The site on this Bradyrhizobium cytochrome c poses a mixed chemical problem: nonpolar side chains on its helices lie among charged and polar groups, many of them lysines. A binder has to cover the nonpolar surface without stranding those groups away from water or a partner. All structures and binding effects described here are predicted by computation, not measured in a laboratory.

Target sequence: MRRTITLTGTLLLGAGVALAQNPQEQVDKTQLAMKSNLTSAIALSDIAKDKKPYDQAAVDKALAELDDVAKRFPSLFPESIKGLKPTKGEYYASPKVWTERADFEAHSATFVKAVDQAKAKIKDANSLKAEFPELNKVCVGCHEKFRVKG

Starting minibinder, 69 residues: SDSDDVDSWLIEAMIDAIKEMLEELAEEGADSDAVSELSSRLNEAQDADDEDAYRALYAQLMALMESRR

Computed backbone of the complex, before any changes:
């Protein structure tokens, strides 16, 4: 009696996100995450500046995309990409992201909190106008220290 | 003021993104007349410090890049 031992072990290769297989590929993925943040910030800004009517679905989408980046932000800057520049663009991560890692991660935590506050508070045009500057201050604060133009 | 500082990063980021998208299109050999026209509009927007022009260019380039996927 022959039983083929089928390793029906579903190959659970998908449990891990392969973020660091090629350091240059990771640098470019990190840049795409920052471009996602930019797109979301522009969408919120257009509504906050009355360039578009208030649209809760558009706000929720923009905040959900910011939240996705914020929750994985430290993982976007592994040690393996230290010193590497994106394929395109003039901005790259300051070495301080790694040499001042505790402060970088504190800014990352501030970003998570700012997005959570925005999701909790923004319910109409007036609350968006009140909260968007607070969200933007977090962007500026991190960029002043942890981003360089090369 | 706080308002100017907050908005300035976003304007700068839009300009940088516009330039990068134009460079990418040029390198891929995309419609050279369209790239030239959009580049001229960026120069005009920068000369005028025209925020609405930056927003329009960014939106148009995002749509163009998306259509090429």
């Amino acid at each position: 009696m022959r039983r083929t031992i089928t390793l029906t072990g579903t190959l659970l290769l998908g449990a891990g996100v392969a973020l660091a297989q090629n350091p240059q590929e990771q640098v470019d993925k990190t840049q795409l995450a920052m471009k996602s943040n930019l797109t979301s910030a522009i969408a919120l800004s257009d509504i906050a500046k009355d360039k578009k009517p208030y649209d809760q679905a558009a706000v929720d989408k923009a905040l959900a995309e910011l939240d996705d980046v914020a929750k994985r932000f430290p993982s976007l800057f592994p040690e393996s990409i230290k010193g590497l520049k994106p394929t395109k663009g003039e901005y790259y991560a300051s070495p301080k992201v790694w040499t001042e890692r505790a402060d970088f991660e504190a800014h990352s935590a501030t970003f998570v909190k700012a997005v959570d506050q925005a999701k909790a508070k923004i319910k109409d045009a007036n609350s968006l106008k009140a909260e968007f500057p607070e969200l933007n201050k977090v962007c500026v604060g991190c960029h002043e220290k942890f981003r360089v133009k090369g | 003021s706080d308002s100017d500082d907050v908005d300035s990063w976003l304007i700068e980021a839009m300009i940088d993104a516009i330039k990068e998208m134009l460079e990418e299109l040029a390198e891929e050999g995309a419609d050279s007349d369209a790239v030239s026209e959009l580049s001229s509009r960026l120069n005009e927007a920068q000369d005028a410090d025209d925020e609405d022009a930056y927003r329009a260019l960014y939106a148009q380039l995002m749509a163009l890049m998306e259509s090429r996927r």

At the start, the binder's first helix lays Trp9, Leu10, Ala13 and Met14 against the target, while its third helix contributes Asp52, Arg55 and Tyr58. Each candidate is made from, and compared with, the best design so far, called the incumbent.

## Candidate 1

With D7V, L10S, E12M and D16N, all in the first helix, predicted binding gets much worse. The swaps remove the binder side chains that pair with target Lys49, rest against Ala41 and Phe132, and hydrogen-bond to Tyr91; binder Asp16 only grazes Tyr91. No reliable binding arrangement emerges, so neither the new contacts nor each swap's share of the loss can be read.

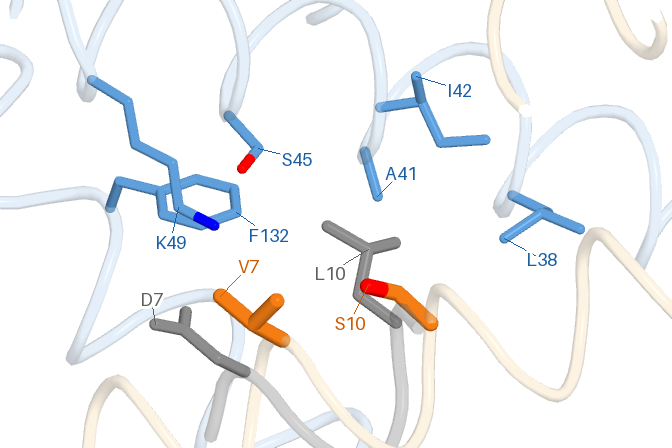
L10S and D7V near target Ala41, Ile42, Lys49 and Phe132, with old side chains gray, new ones orange and target residues blue. Throughout, dashed lines are the polar contacts of just the one model drawn; the description keeps to bonds found in a majority of the models.

## Candidate 2

The binder bearing A13W and R55S is predicted to stick far less well than the incumbent. Binder Trp13 keeps alanine's contact with target Leu38 and reaches His143 and Arg147. In the third helix, however, serine is too short to reproduce arginine's salt bridge with target Asp46, and the hydrogen bond to Ser45 also goes. Those losses may outweigh the added surface, or the indole itself may fit poorly.

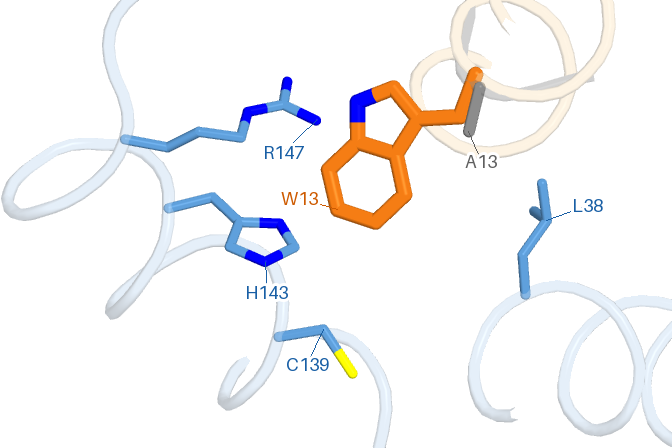
A13W beside target Leu38, His143 and Arg147.

## Candidate 3

The computed outcome of A13Y and D52N is a loss of binding. Binder Tyr13 extends beyond target Leu38 to Tyr91, His143 and Arg147, hydrogen-bonding to the last. Binder Asn52 reduces a salt bridge with target Lys51 to a hydrogen bond, and binder Arg55 now lies near that lysine's like charge. Poorer charge balance could contribute.

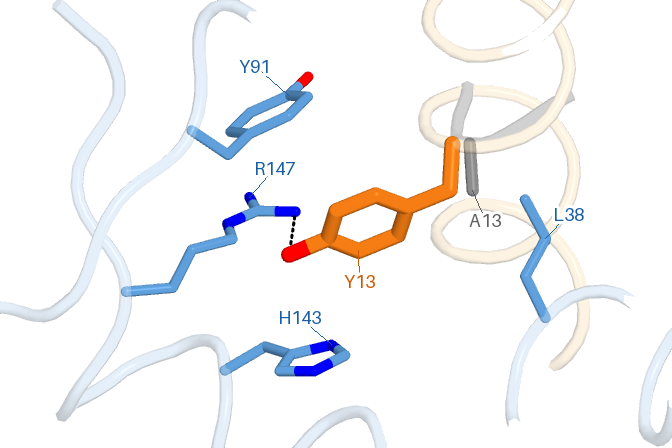
A13Y among target Leu38, Tyr91, His143 and Arg147.

## Candidate 4

For E20R and R55Q, predicted binding is lower. Binder Arg20 gives up glutamate's salt bridge with target Lys35 and hydrogen-bonds instead to Gln31 and the Tyr91 backbone, bringing positive charge close to Lys88. Binder Gln55 still hydrogen-bonds to target Asp46, but without charge pairing or the bond to Ser45. Either swap could weaken the electrostatic match.

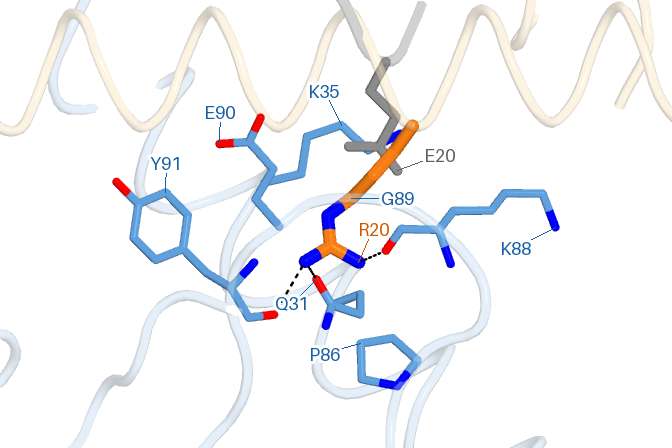
E20R with target Gln31, Lys35, Lys88, Gly89 and Tyr91.

## Candidate 5

Given E12W and E51W, the binder is expected to bind less readily. Binder Trp12 loses the hydrogen bond to target Tyr91 and only brushes that residue and Arg147. Binder Trp51, like the glutamate it replaces, stays marginal near target Lys49, and binder Arg55 loses its bond to Ser45. The rings apparently find little to bury against in this polar border.

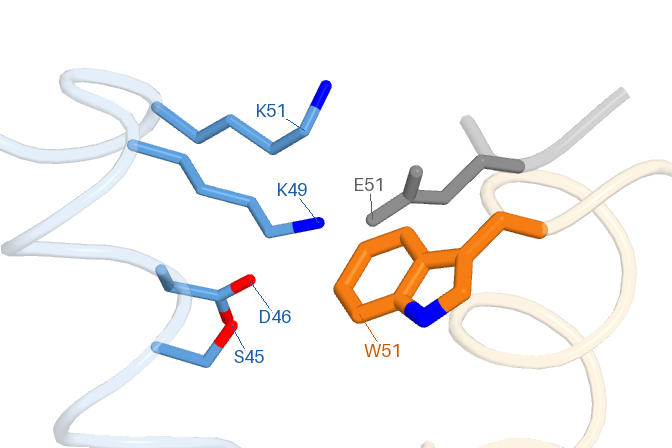
E51W near target Ser45, Asp46, Lys49 and Lys51.

## Candidate 6

The variant with D7N, L10W, M14N and E20D shows a large loss in predicted affinity. It neutralizes the partner of target Lys49, enlarges the side chain facing Ala41, puts a polar amide where methionine meets Ile42, and shortens the partner of Lys35. Disruption of the nonpolar center is plausible, but the modelled complex is too uncertain to show it.

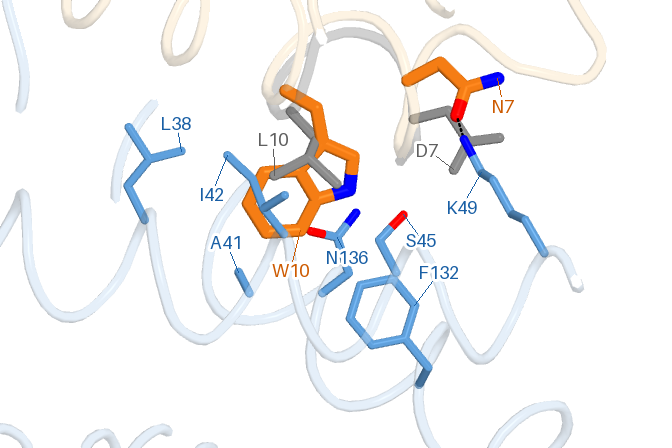
L10W and D7N near target Ala41, Ile42, Lys49 and Phe132.

## Candidate 7

When it comes to A13Y and D16F, modelled binding gets worse. Binder Tyr13 again reaches past target Leu38 and hydrogen-bonds to Arg147, while Phe16 turns a glancing contact into packing against target Glu90 and Tyr91. The added contacts do not explain the decline. Aromatics at binder position 13 have now lost in several combinations, hinting that bulk is unwelcome there.

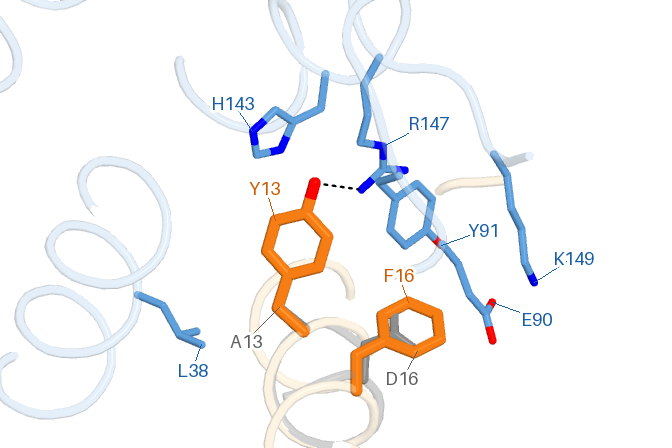
A13Y and D16F with target Leu38, Glu90, Tyr91, His143 and Arg147.

## Candidate 8

The binder bearing V6I and Y58E is predicted to hold the target much less well than the incumbent. Binder Ile6 touches target Asn136 as valine does, and Glu58 retains tyrosine's hydrogen bond to target Thr39 and contact with Ile42. Although these partners are unchanged, a carboxylate now replaces an aromatic ring beside a nonpolar side chain, where shedding its water is probably costly.

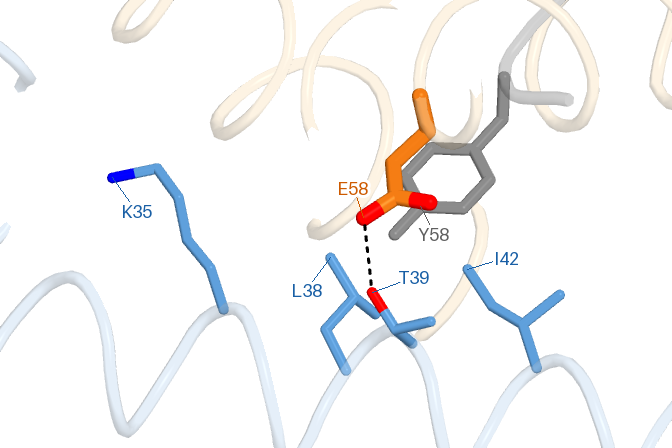
Y58E beside target Leu38, Thr39 and Ile42.

## Candidate 9

The predicted outcome of E12N and D52S is weaker binding. Binder Asn12 loses the hydrogen bond to target Tyr91 and finds no lasting replacement. Binder Ser52 forfeits the salt bridge with target Lys51, and binder Arg55 again sits near that lysine. Both shortening and neutralizing these side chains may matter on so basic a surface.

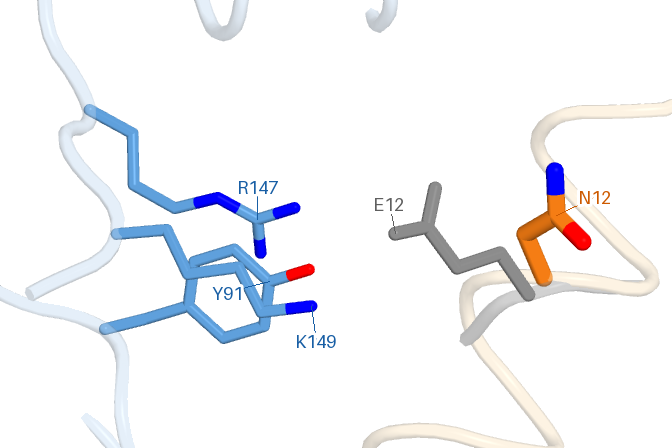
E12N near target Tyr91, Arg147 and Lys149.

## Candidate 10

For E20Q and Y58W, predicted binding is higher, and this candidate becomes the incumbent. Binder Gln20 gives up the salt bridge with target Lys35 and lies along Lys88 and Gly89. Binder Trp58 covers target Thr39 and Ile42 without tyrosine's hydrogen bond. Elsewhere, binder Glu12 pairs with target Arg147, and binder Asp16 bonds to the Glu90 backbone. Broader aromatic cover and better seating of the first helix may both help.

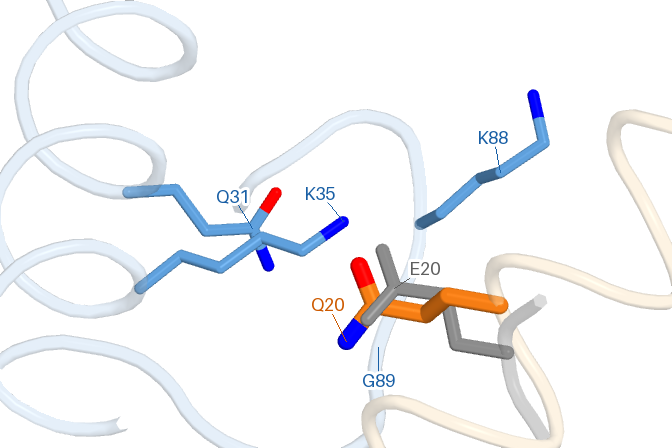
E20Q with target Gln31, Lys35, Lys88 and Gly89.

## Candidate 11

Carrying L10F and A13E, the binder is expected to bind less readily. Binder Phe10 keeps leucine's contact with target Ile42 but trades Ala41 for Ser45, suggesting that the ring cannot occupy the same niche. Binder Glu13 gains a salt bridge with target Arg147, yet also places charge beside Leu38, which may offset the benefit.

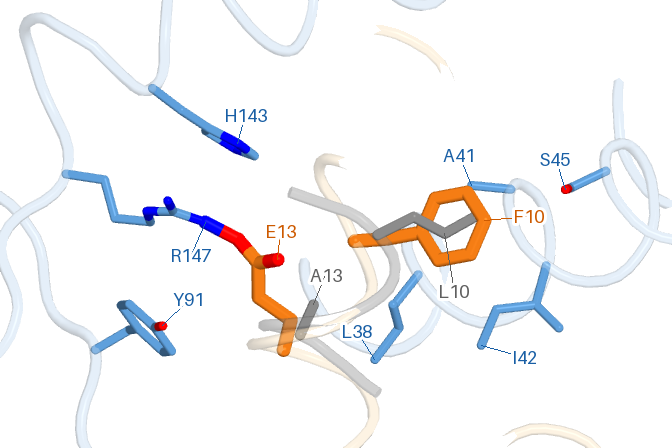
L10F and A13E with target Leu38, Ala41, Ile42, Ser45 and Arg147.

## Candidate 12

The variant with Q20A and M62Q shows a loss in computed affinity. Binder Ala20 hardly reaches the target's Lys88 and Gly89, against which glutamine rests. Binder position 62 only skims target Thr39 before and after its swap. Lost coverage of the target loop is the more visible explanation.

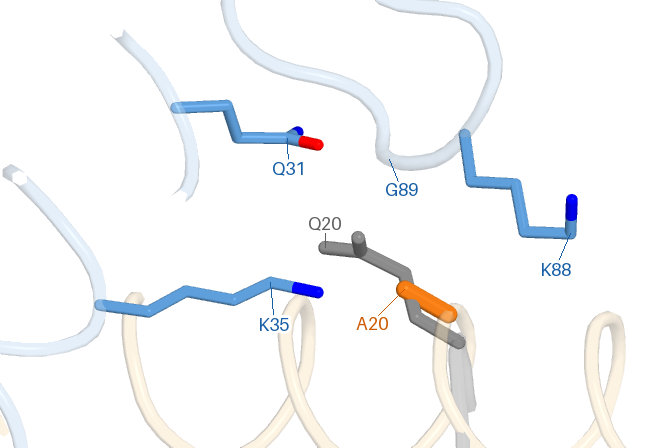
Q20A near target Lys35, Lys88 and Gly89.

## Candidate 13

With W58F and M62R, predicted binding gets worse. Binder Phe58 keeps contact with target Ile42 and meets Leu38, but no longer covers Thr39. Binder Arg62 is as marginal at Thr39 as methionine, and binder Asp7 loses a hydrogen bond to target Asn136. The smaller ring may span this patch less fully than the indole.

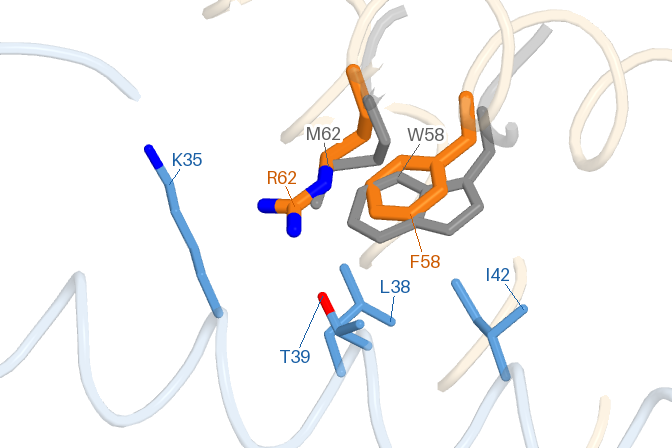
W58F and M62R beside target Leu38, Thr39 and Ile42.

## Candidate 14

The binder bearing V6I and R55W is predicted to stick far less well than the incumbent. Binder Ile6 adds target Lys137 and Val140 to its contact with Asn136. Binder Trp55 lies against target Ile42, Asp46 and Lys51 but abandons arginine's bonds to Ser45 and Asp46. Covering an acid without pairing it is probably costly, although V6I has now accompanied two large losses and may contribute.

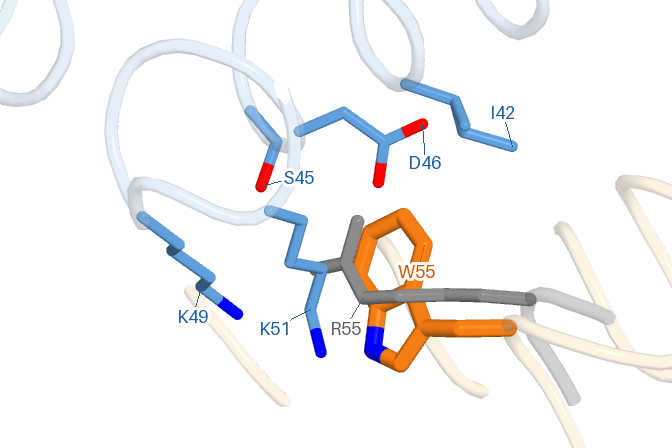
R55W among target Ile42, Ser45, Asp46, Lys49 and Lys51.

## Candidate 15

The modelled outcome of E12I and R55M is a large loss of binding. Binder Ile12 exchanges the salt bridge with target Arg147 for contact with Tyr91. Binder Met55 reaches target Ile42 and Asp46 but loses the polar bonds to Ser45 and Asp46. Every replacement of binder Arg55 has accompanied a loss, smallest with glutamine, which still bonds to Asp46; that interaction therefore appears important.

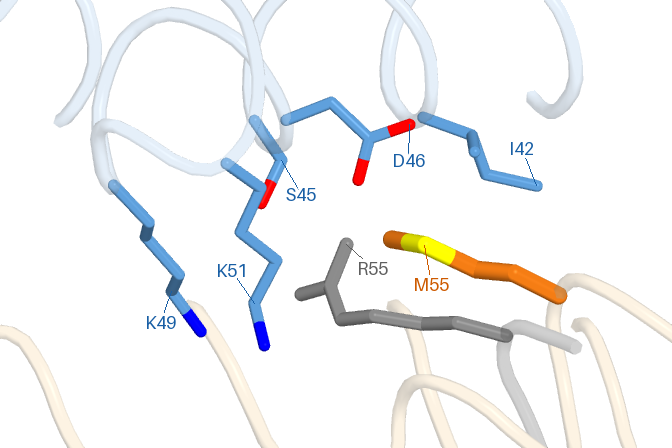
R55M with target Ile42, Ser45, Asp46 and Lys49.

## Candidate 16

For D4Y and W58L, predicted binding is lower. Binder position 4 makes no persistent target contact as either aspartate or tyrosine. Binder Leu58 only grazes target Leu38 and Ile42, losing tryptophan's cover of Thr39 and Ile42. Nonpolar character alone seems insufficient here without the reach of a large ring.

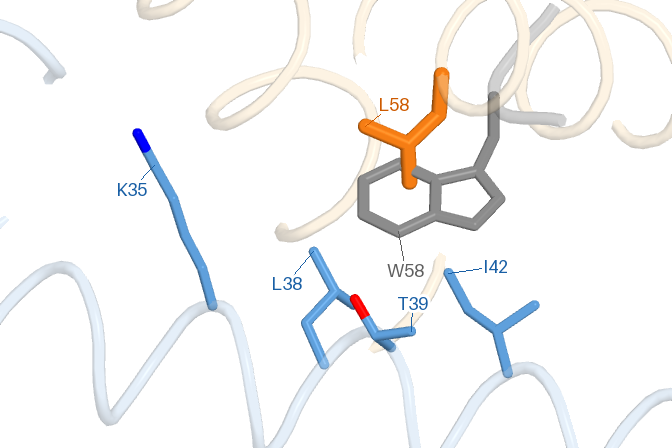
W58L near target Leu38, Thr39 and Ile42.

## Candidate 17

Given V6L and A17V, the binder is expected to bind more readily, and it becomes the incumbent. Binder Leu6 extends from target Asn136 to Pro133 and Lys137, with a backbone hydrogen bond to Asn136. Binder Val17 packs against target Lys35 and Leu38, where alanine scarcely reaches, and binder Trp9 also gains Leu38. These modest enlargements plausibly fill gaps along the first helix, though their effects cannot be separated.

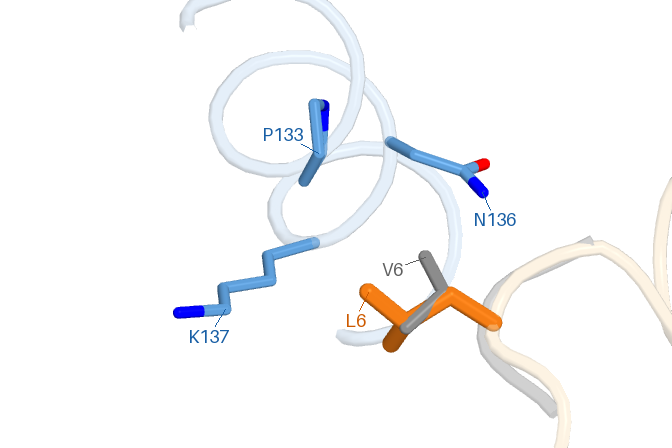
V6L against target Pro133, Asn136 and Lys137.

## Candidate 18

The variant with E24L and E51N shows a loss in predicted affinity. Binder Leu24 still touches target Lys88 but offers no complementary charge. Binder Asn51 drops out of contact, losing the salt bridge that glutamate makes with target Lys49 in the incumbent. Removing acids beside these lysines probably weakens the attraction.

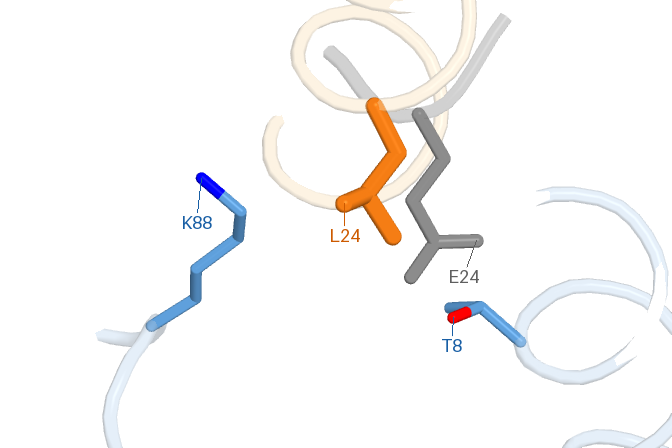
E24L near target Lys88 and Thr8, with the old binder superimposed on the new pose.

## Candidate 19

With A13S, E24D, E44R and M62R, predicted binding gets better, and all four swaps are kept. Binder Ser13 preserves contact with target Leu38 and adds a hydrogen bond to Arg147 with little extra bulk. Binder Asp24 turns simple contact with target Lys88 into a salt bridge, and binder Arg62 settles against target Thr39. Position 44, in the binder's second helix, stays clear of the target. The new polar bonds are plausible contributors, but no swap is isolated.

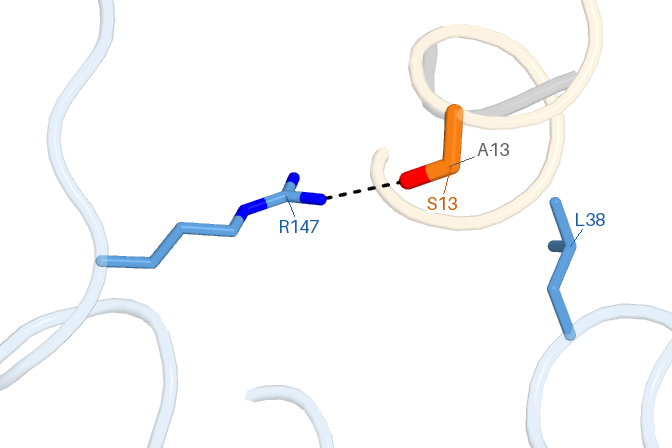
A13S beside target Leu38 and Arg147.

## What the site favors

Candidate 19 is the best design overall, predicted to bind far better than the start and with a confidently modelled interface. It carries V6L, A13S, A17V, E20Q, E24D, E44R, Y58W and M62R.

Final sequence: SDSDDLDSWLIESMIDVIKQMLEDLAEEGADSDAVSELSSRLNRAQDADDEDAYRALWAQLRALMESRR

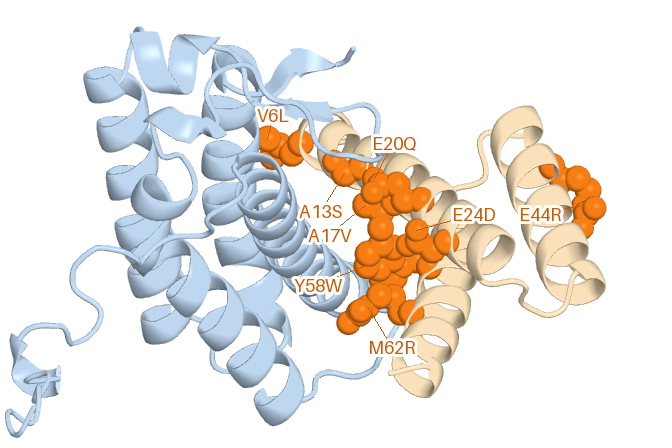
The whole final complex, with the target pale blue, the binder pale orange and side chains that differ from the start as orange spheres.

The predictions favor a closely fitted nonpolar center over target Leu38, Ala41 and Ile42, supplied by binder Leu10, Met14, Val17 and the broad ring of Trp58. Binder Trp9, never varied, extends this surface to target Cys139, Val140 and His143, while binder Leu6 meets target Pro133 and Lys137. Binder position 13 appears to suit a small side chain, with serine able to bond to target Arg147.

Around that center, the predictions favor binder Arg55 against target Ser45 and Asp46, and binder Gln20 along the target's Lys88–Gly89 loop. Acids at binder positions 7, 24, 27 and 52 pair with target Lys49, Lys88 and Lys51. Binder Glu12 and Glu51 also seem worth keeping, although neither holds a steady contact in the final model.

Because swaps always come in combination, the cautions are inferences too. The predictions disfavor aromatics at binder positions 10 and 13, smaller or acidic side chains at 58, replacing Arg55, and trading the border's charge pairs for extra nonpolar contact.